# Design review: a nanobody against a Burkholderiales ferritin family protein

The target is a ferritin family protein from Burkholderiales: MFQGFAARRQFRDLSEAEVLALAISSEEDDARIYASYAEQLRGPYPATAKMFDEMAGEEDGHRQLLIDRFKKRFGQVIPLIRREHVAGYYSRRPTWL

The starting nanobody, numbered sequentially along its chain: QVQLQESGGGLVQPGGSLRLSCTASESISNIVYLGWYRQISGKERELVARIFIKIGFADYSDSVKGRFTITRDNTKNTVYLQMNSLKRGDTAVYYCNALSISPTSLEDIWGQGTQVTVSS

All structures and outcomes here come from computational prediction of the binding interface, not from measurement.

## The CDR3 edge and the CDR2 face

The first variant changes binder Thr104 to Val and Ser105 to Gly, two CDR3 residues that only graze target Leu65. Carrying these changes, the binder is predicted to interact more weakly than the starting design. No reliable pose emerges. Such light contacts do not explain the loss, though glycine may loosen the loop.

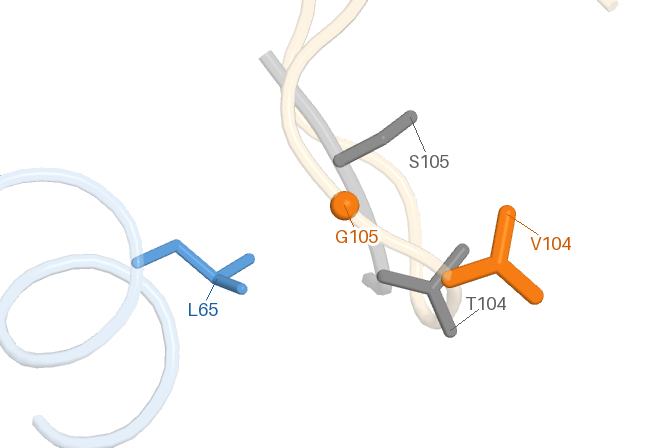
Thr104 to Val and Ser105 to Gly near target Leu65, with old side chains in gray, new ones in orange and target residues in blue. Each close-up shows one of several predicted models, with close polar atoms joined by dashes; the description keeps to bonds found in a majority of the models.

The next changes binder Arg50 to Trp in CDR2 and Thr104 to Ile. The old residues lightly touch target Val19 and Leu65, respectively. The result is likely a poorer binder than the starting design. Its placement is again uncertain. A bulky ring may fit badly where the flexible arginine sat, but either change could be responsible.

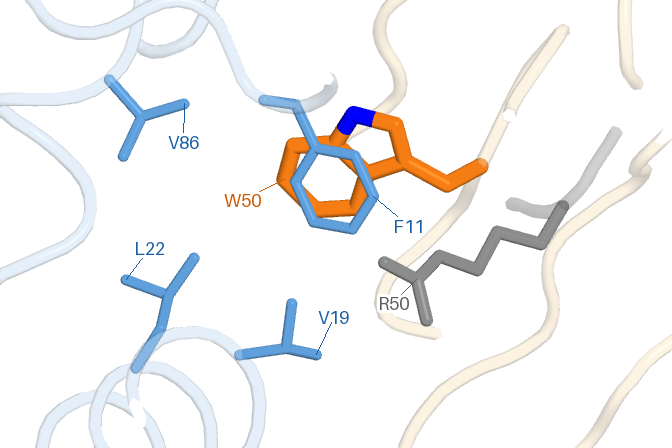
Arg50 to Trp, with target Phe11, Val19, Leu22 and Val86.

Binder Phe52 to Asn comes with Ser102 to Ile. Phe52 rests against target Phe11 and Ala23, while Ser102 brushes target His62 and Leu65. This variant is a worse predicted binder than the starting design. It has no dependable pose, but a small polar amide is plausibly a poor substitute for a ring on a nonpolar surface.

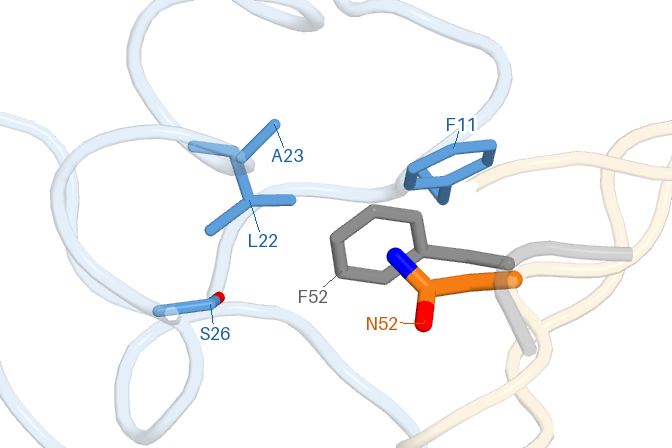
Phe52 to Asn, laid onto the earlier design's pose, with target Phe11, Leu22, Ala23 and Ser26.

Binder Tyr33 to Lys, in CDR1, is paired with Arg50 to Gly. Tyr33 has no consistent target contact, and Arg50 just reaches target Val19. The modelled interaction is weaker than that of the starting design. The binder cannot be placed with confidence, leaving the cause open. Losing two large side chains could undermine the binding face.

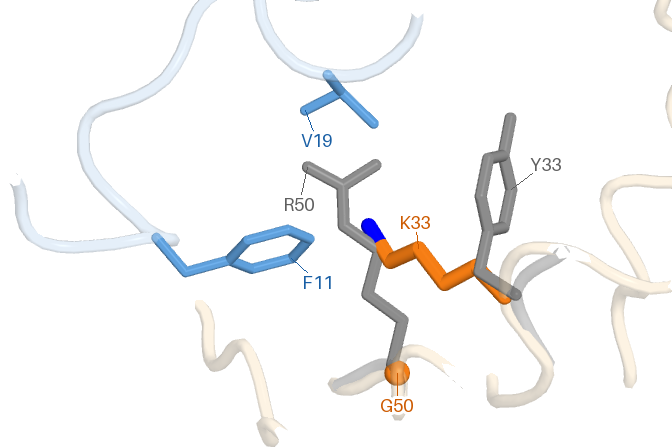
Tyr33 to Lys and Arg50 to Gly, laid onto the earlier design's pose, with target Phe11 and Val19.

## The two hydrophobic patches and the CDR3 tip

Binder Phe57 to Leu and Leu106 to Val shrink two nonpolar side chains. Phe57, in CDR2, lies against target Phe11 and the loop from Val86 to Tyr89. Leu106, in CDR3, covers the target's helical Leu65, Leu66 and Arg69. The pair likely makes a far better binder than the starting design, and becomes the current lead.

Leu57 keeps only target Phe11 and Gly88, Val106 retains all three partners, and binder Ile101 gains target Leu66. Smaller side chains may let the surfaces seat more comfortably, though neither change can be credited alone.

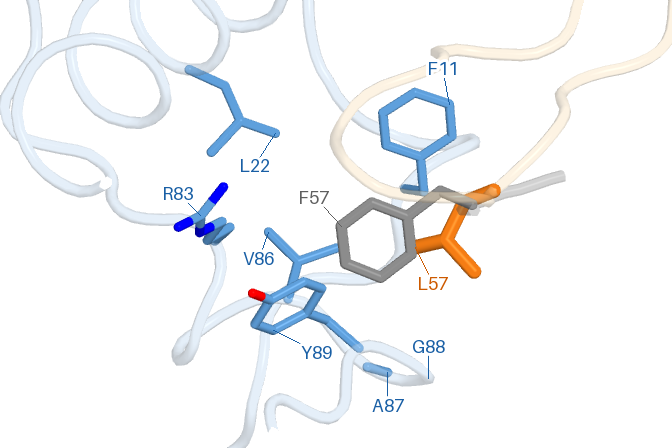
Phe57 to Leu, with target Phe11, Leu22, Arg83 and the loop from Val86 to Tyr89.

Binder Ser102 to Gly and Pro103 to Lys alter two CDR3 residues that skim target Leu65. This variant is a better predicted binder than the current lead, and both changes are kept. The new residues still hardly touch the target. However, binder Ile101 now meets target Leu65 and the Val106 backbone hydrogen-bonds to target Arg69, which binder Leu99 leaves. A more flexible loop may position the neighboring residues better.

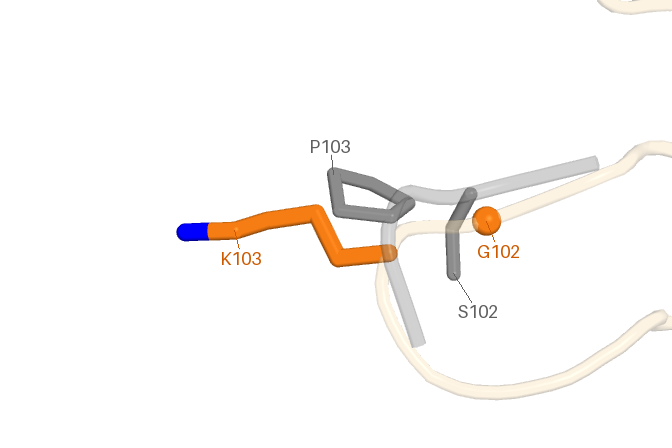
Ser102 to Gly and Pro103 to Lys, with no target residue close enough to be drawn.

## Around target Phe11, His62 and Arg69

Binder Phe52 to Ala is combined with Gly102 to Ser, a return to the original residue. Phe52 now sits against target Phe11 and Val19, and Gly102 is at the fringe of target Leu65. The predicted interaction is far weaker than that of the current lead. Ala52 keeps only Phe11. Despite some new contacts elsewhere, binder Asn30 loses its hydrogen bond to target His62, and Ile101 leaves target Leu65. Removing the ring probably leaves a gap, and the reversal at 102 may add to the cost.

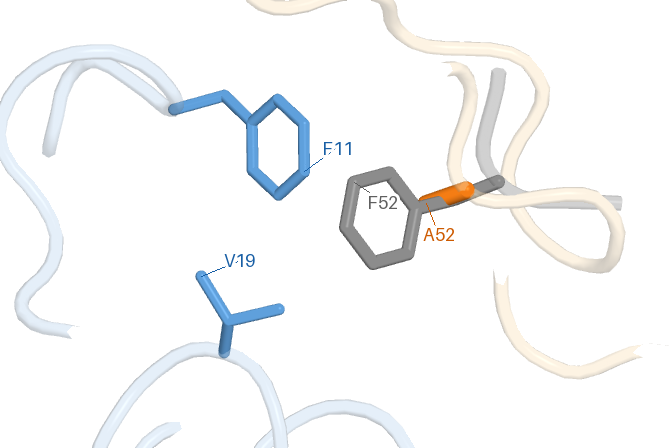
Phe52 to Ala, with target Phe11 and Val19.

The next variant changes binder Asn30 to Leu and Asp59 to Asn. Asn30, in CDR1, hydrogen-bonds to target His62, while Asp59, in CDR2, leans on target Phe11. It is likely a poorer binder than the current lead. Leu30 cannot make that bond and only grazes His62, whereas Asn59 keeps Phe11 and adds target Arg12. Binder Ile101 also loses target Leu65 and Leu66, so the cost may lie along that helix.

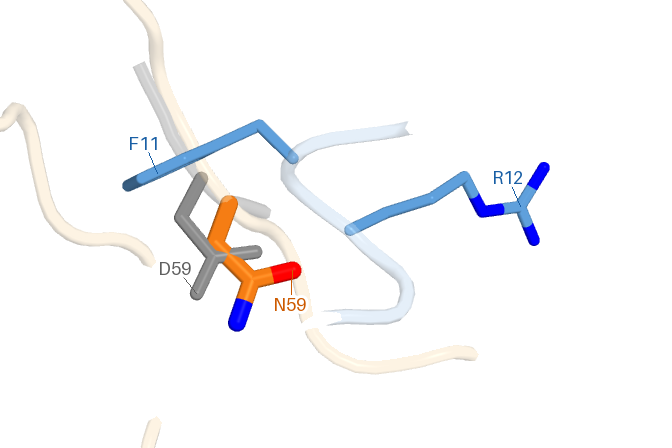
Asp59 to Asn, with target Phe11 and Arg12.

Binder Thr104 to Asp and Asp108 to Ser move a negative charge along CDR3. Thr104 is marginal to target Leu65, while Asp108 forms a salt bridge with target Arg69. This variant is a worse predicted binder than the current lead. Asp104 stays peripheral and Ser108 has no lasting contact. Binder Leu99 returns to Arg69, but that packing probably cannot replace the charge pair.

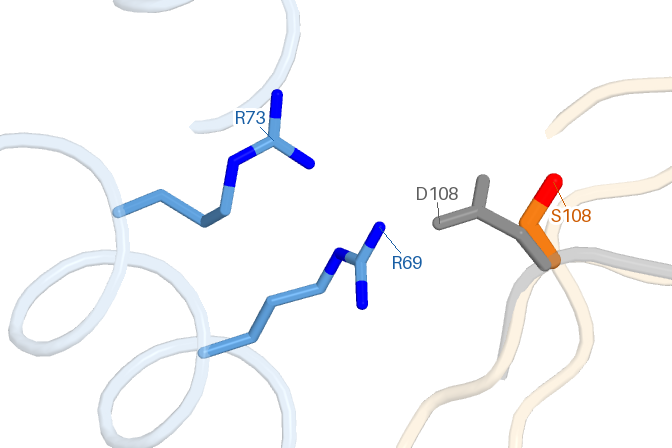
Asp108 to Ser, with target Arg69 and Arg73.

## The target loop and the Val19 surface

Binder Leu57 to Trp comes with Thr104 to Ala. Leu57 contacts target Phe11 and Gly88, and Thr104 brushes target Leu65. With these changes, the modelled interaction is weaker than that of the current lead. Ala104 remains marginal, while Trp57 spreads over target Phe11, Leu22, Arg83, Val86, Gly88 and Tyr89. Binder Ile55 loses target Leu22, and Phe52 shifts from target Val19 to Ala23. Like the original phenylalanine, a large ring here touches more of the target but may crowd its neighbors.

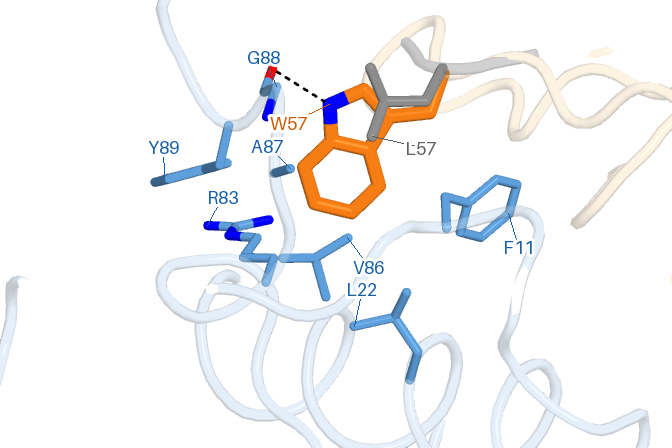
Leu57 to Trp, with target Phe11, Leu22, Arg83 and the loop from Val86 to Tyr89.

Binder Tyr33 to Phe and Gly56 to Asn change a CDR1 and a CDR2 residue, neither in steady contact with the target. Together they likely give a better binder than the current lead, and both are carried forward.

Phe33 settles against target Val19, while Asn56 makes no regular contact. Binder Phe52 moves from Val19 to target Leu22 and Ala23, and Lys54 packs against target Asp30. Binder Asn30 gives up its bond to target His62, and Ile55 leaves Leu22. Dropping the hydroxyl may suit the nonpolar Val19 surface, though Asn56 could contribute through loop shape.

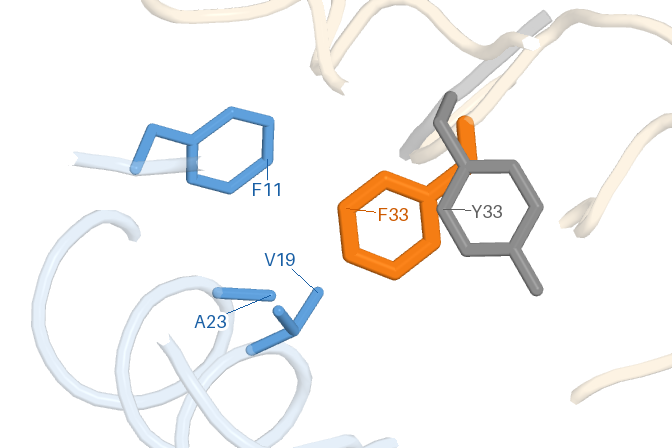
Tyr33 to Phe, with target Phe11, Val19 and Ala23.

## The acidic cluster and the flanking helices

Binder Lys54 to Val is paired with Ile101 to Gln. Lys54, in CDR2, lies along target Ser26 and forms salt bridges with target Glu27, Asp30 and Glu59. Ile101 rests on target His62 and Leu66. This variant is a far worse predicted binder than the current lead. No trustworthy pose is found. Valine offers the acidic cluster no charge, and glutamine puts a polar group beside a leucine, so both changes plausibly hurt.

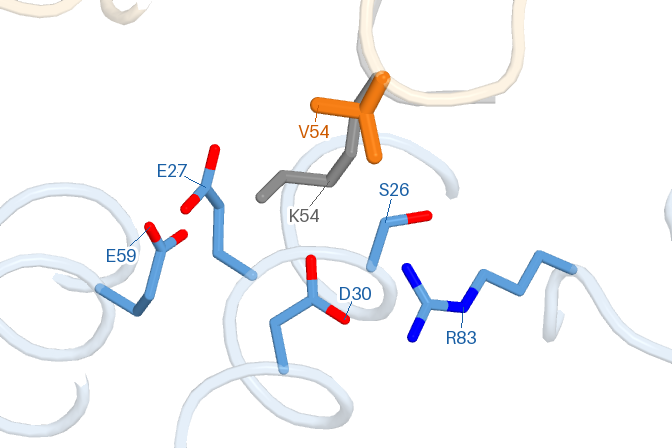
Lys54 to Val, laid onto the earlier design's pose, with target Ser26, Glu27, Asp30, Glu59 and Arg83.

Binder Leu57 to Glu and Asp108 to Arg come next. Leu57 touches target Phe11 and Gly88, and Asp108 pairs with target Arg69. The computed interaction is far weaker than that of the current lead. Glu57 retains only Phe11, and Arg108 sits near the like charges of target Arg69 and Arg73. Repulsion there, together with a carboxylate against an aromatic ring, probably outweighs the hydrogen bonds regained elsewhere.

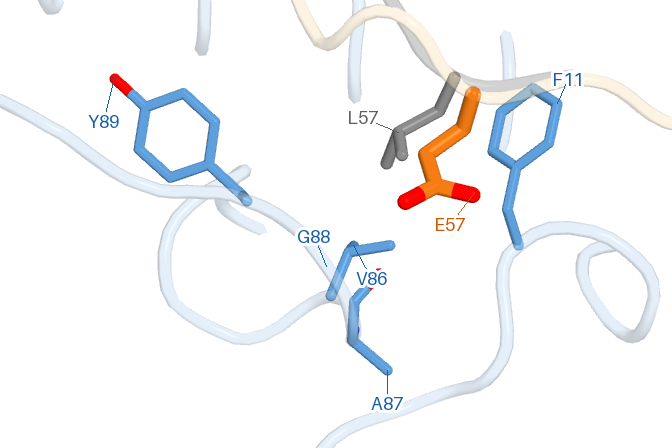
Leu57 to Glu, with target Phe11 and the loop from Val86 to Tyr89.

Another variant changes binder Phe52 to Ile and Ile101 to Asn. Phe52 spans target Phe11, Leu22 and Ala23, while Ile101 meets target His62 and Leu66. It is likely a far poorer binder than the current lead. Ile52 loses Ala23 and Asn101 loses Leu66. Binder Phe33 and Val32, respectively, pick up those partners, but apparently cannot replace a broad ring and a well-placed aliphatic side chain.

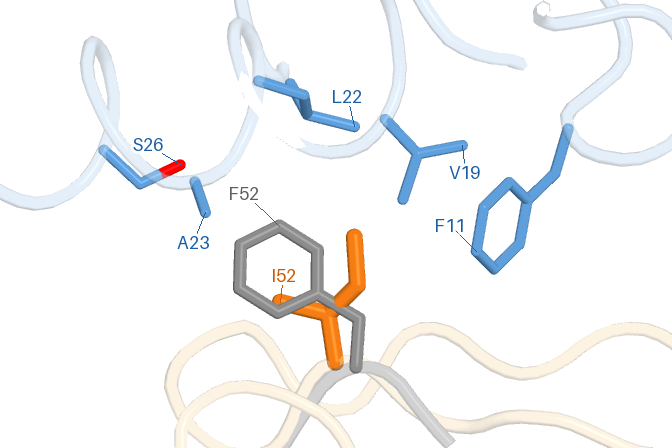
Phe52 to Ile, with target Phe11, Val19, Leu22, Ala23 and Ser26.

Binder Val32 to Ala, in CDR1, accompanies Lys54 to Thr. Val32 lightly touches target Ala23 and Leu66, and Lys54 bridges target Glu27, Asp30 and Glu59. This variant is a far worse predicted binder than the current lead. Neither new residue holds a steady contact. Threonine is polar but short and uncharged, so the lost salt bridges are the likeliest cause.

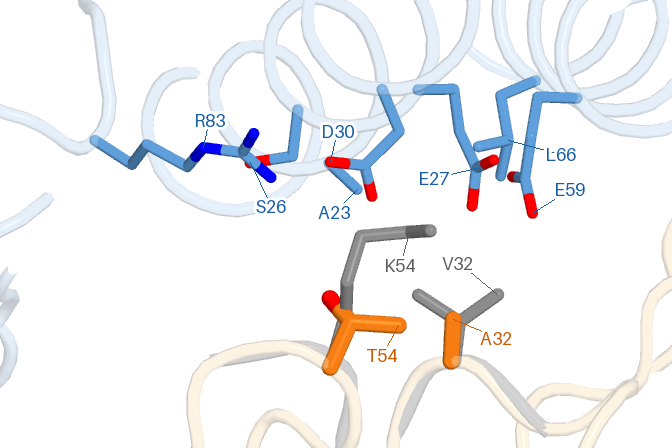
Lys54 to Thr and Val32 to Ala, with target Ala23, Ser26, Glu27, Asp30, Glu59, Leu66 and Arg83.

Binder Ala58 to Ser comes with Val106 to Ile. Ala58, in CDR2, grazes target Phe11, and Val106 covers target Leu65, Leu66 and Arg69. The predicted interaction roughly matches that of the current lead, which stays in place. Both new residues keep the old contacts, although binder Leu99 leaves Arg69. Position 106 seems to tolerate either beta-branched nonpolar side chain.

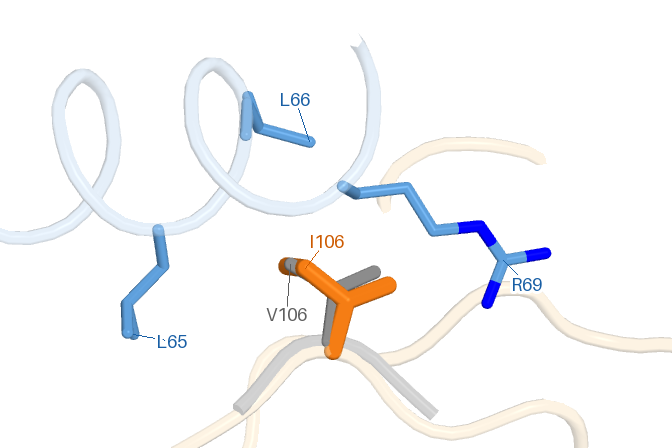
Val106 to Ile, with target Leu65, Leu66 and Arg69.

Binder Val32 to Leu and Asp108 to Trp enlarge two side chains. Val32 skims target Ala23 and Leu66, while Asp108 holds the salt bridge to target Arg69. The variant is likely a poorer binder than the current lead. Leu32 rests on Leu66, and Trp108 lies against target Val19 and Glu16, hydrogen-bonding to the latter. The Arg69 bridge is gone, as is one between binder Arg50 and Glu16. The added packing probably does not repay those losses.

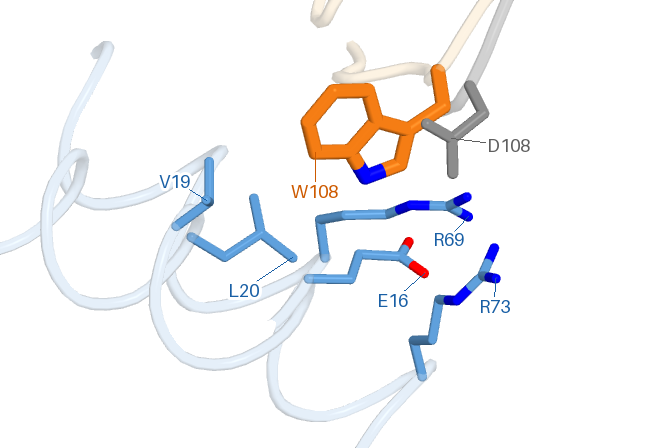
Asp108 to Trp, with the old binder laid onto the new pose, and target Glu16, Val19, Leu20, Arg69 and Arg73.

## What this target wants from a binder

The best design overall carries Tyr33 to Phe, Gly56 to Asn, Phe57 to Leu, Ser102 to Gly, Pro103 to Lys and Leu106 to Val. It is predicted to bind far better than the starting design, with a confidently modelled interface.

Its sequence is: QVQLQESGGGLVQPGGSLRLSCTASESISNIVFLGWYRQISGKERELVARIFIKINLADYSDSVKGRFTITRDNTKNTVYLQMNSLKRGDTAVYYCNALSIGKTSVEDIWGQGTQVTVSS

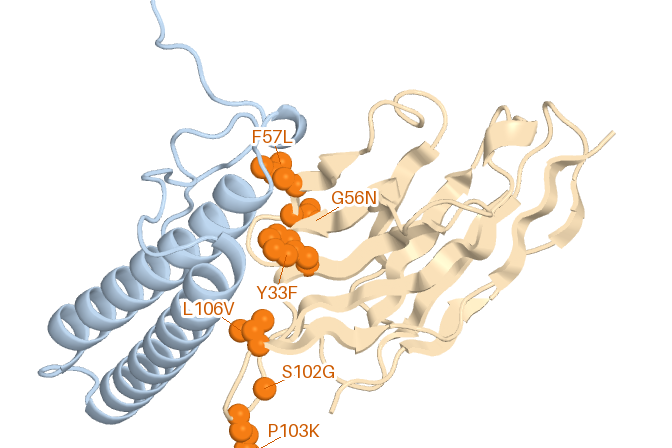
The whole final complex, with the target in pale blue, the binder in pale orange and side chains that differ from the start as orange spheres.

Because the changes came in pairs, preferences at single positions are inferences. The predictions favor three charge pairings: binder Lys54 with target Glu27, Asp30 and Glu59; binder Asp108 with target Arg69; and binder Arg50 with target Glu16. Every variant that replaces one of these binder residues fares worse.

They also favor nonpolar side chains of the right size. On one side, binder Phe52 covers target Phe11, Leu22 and Ala23, Phe33 meets target Val19, and a compact Leu57 fits by target Phe11 and Gly88. On the other, binder Ile101 and a Val or Ile at 106 cover the target helix from His62 to Arg69, helped perhaps by a flexible CDR3 tip with Gly102 and Lys103.

The predictions argue against smaller side chains at binder position 52, polar ones at 101, a large ring or an acid at 57, and a positive charge at 108. Extra contacts alone are a poor guide, especially when they come at the cost of a salt bridge.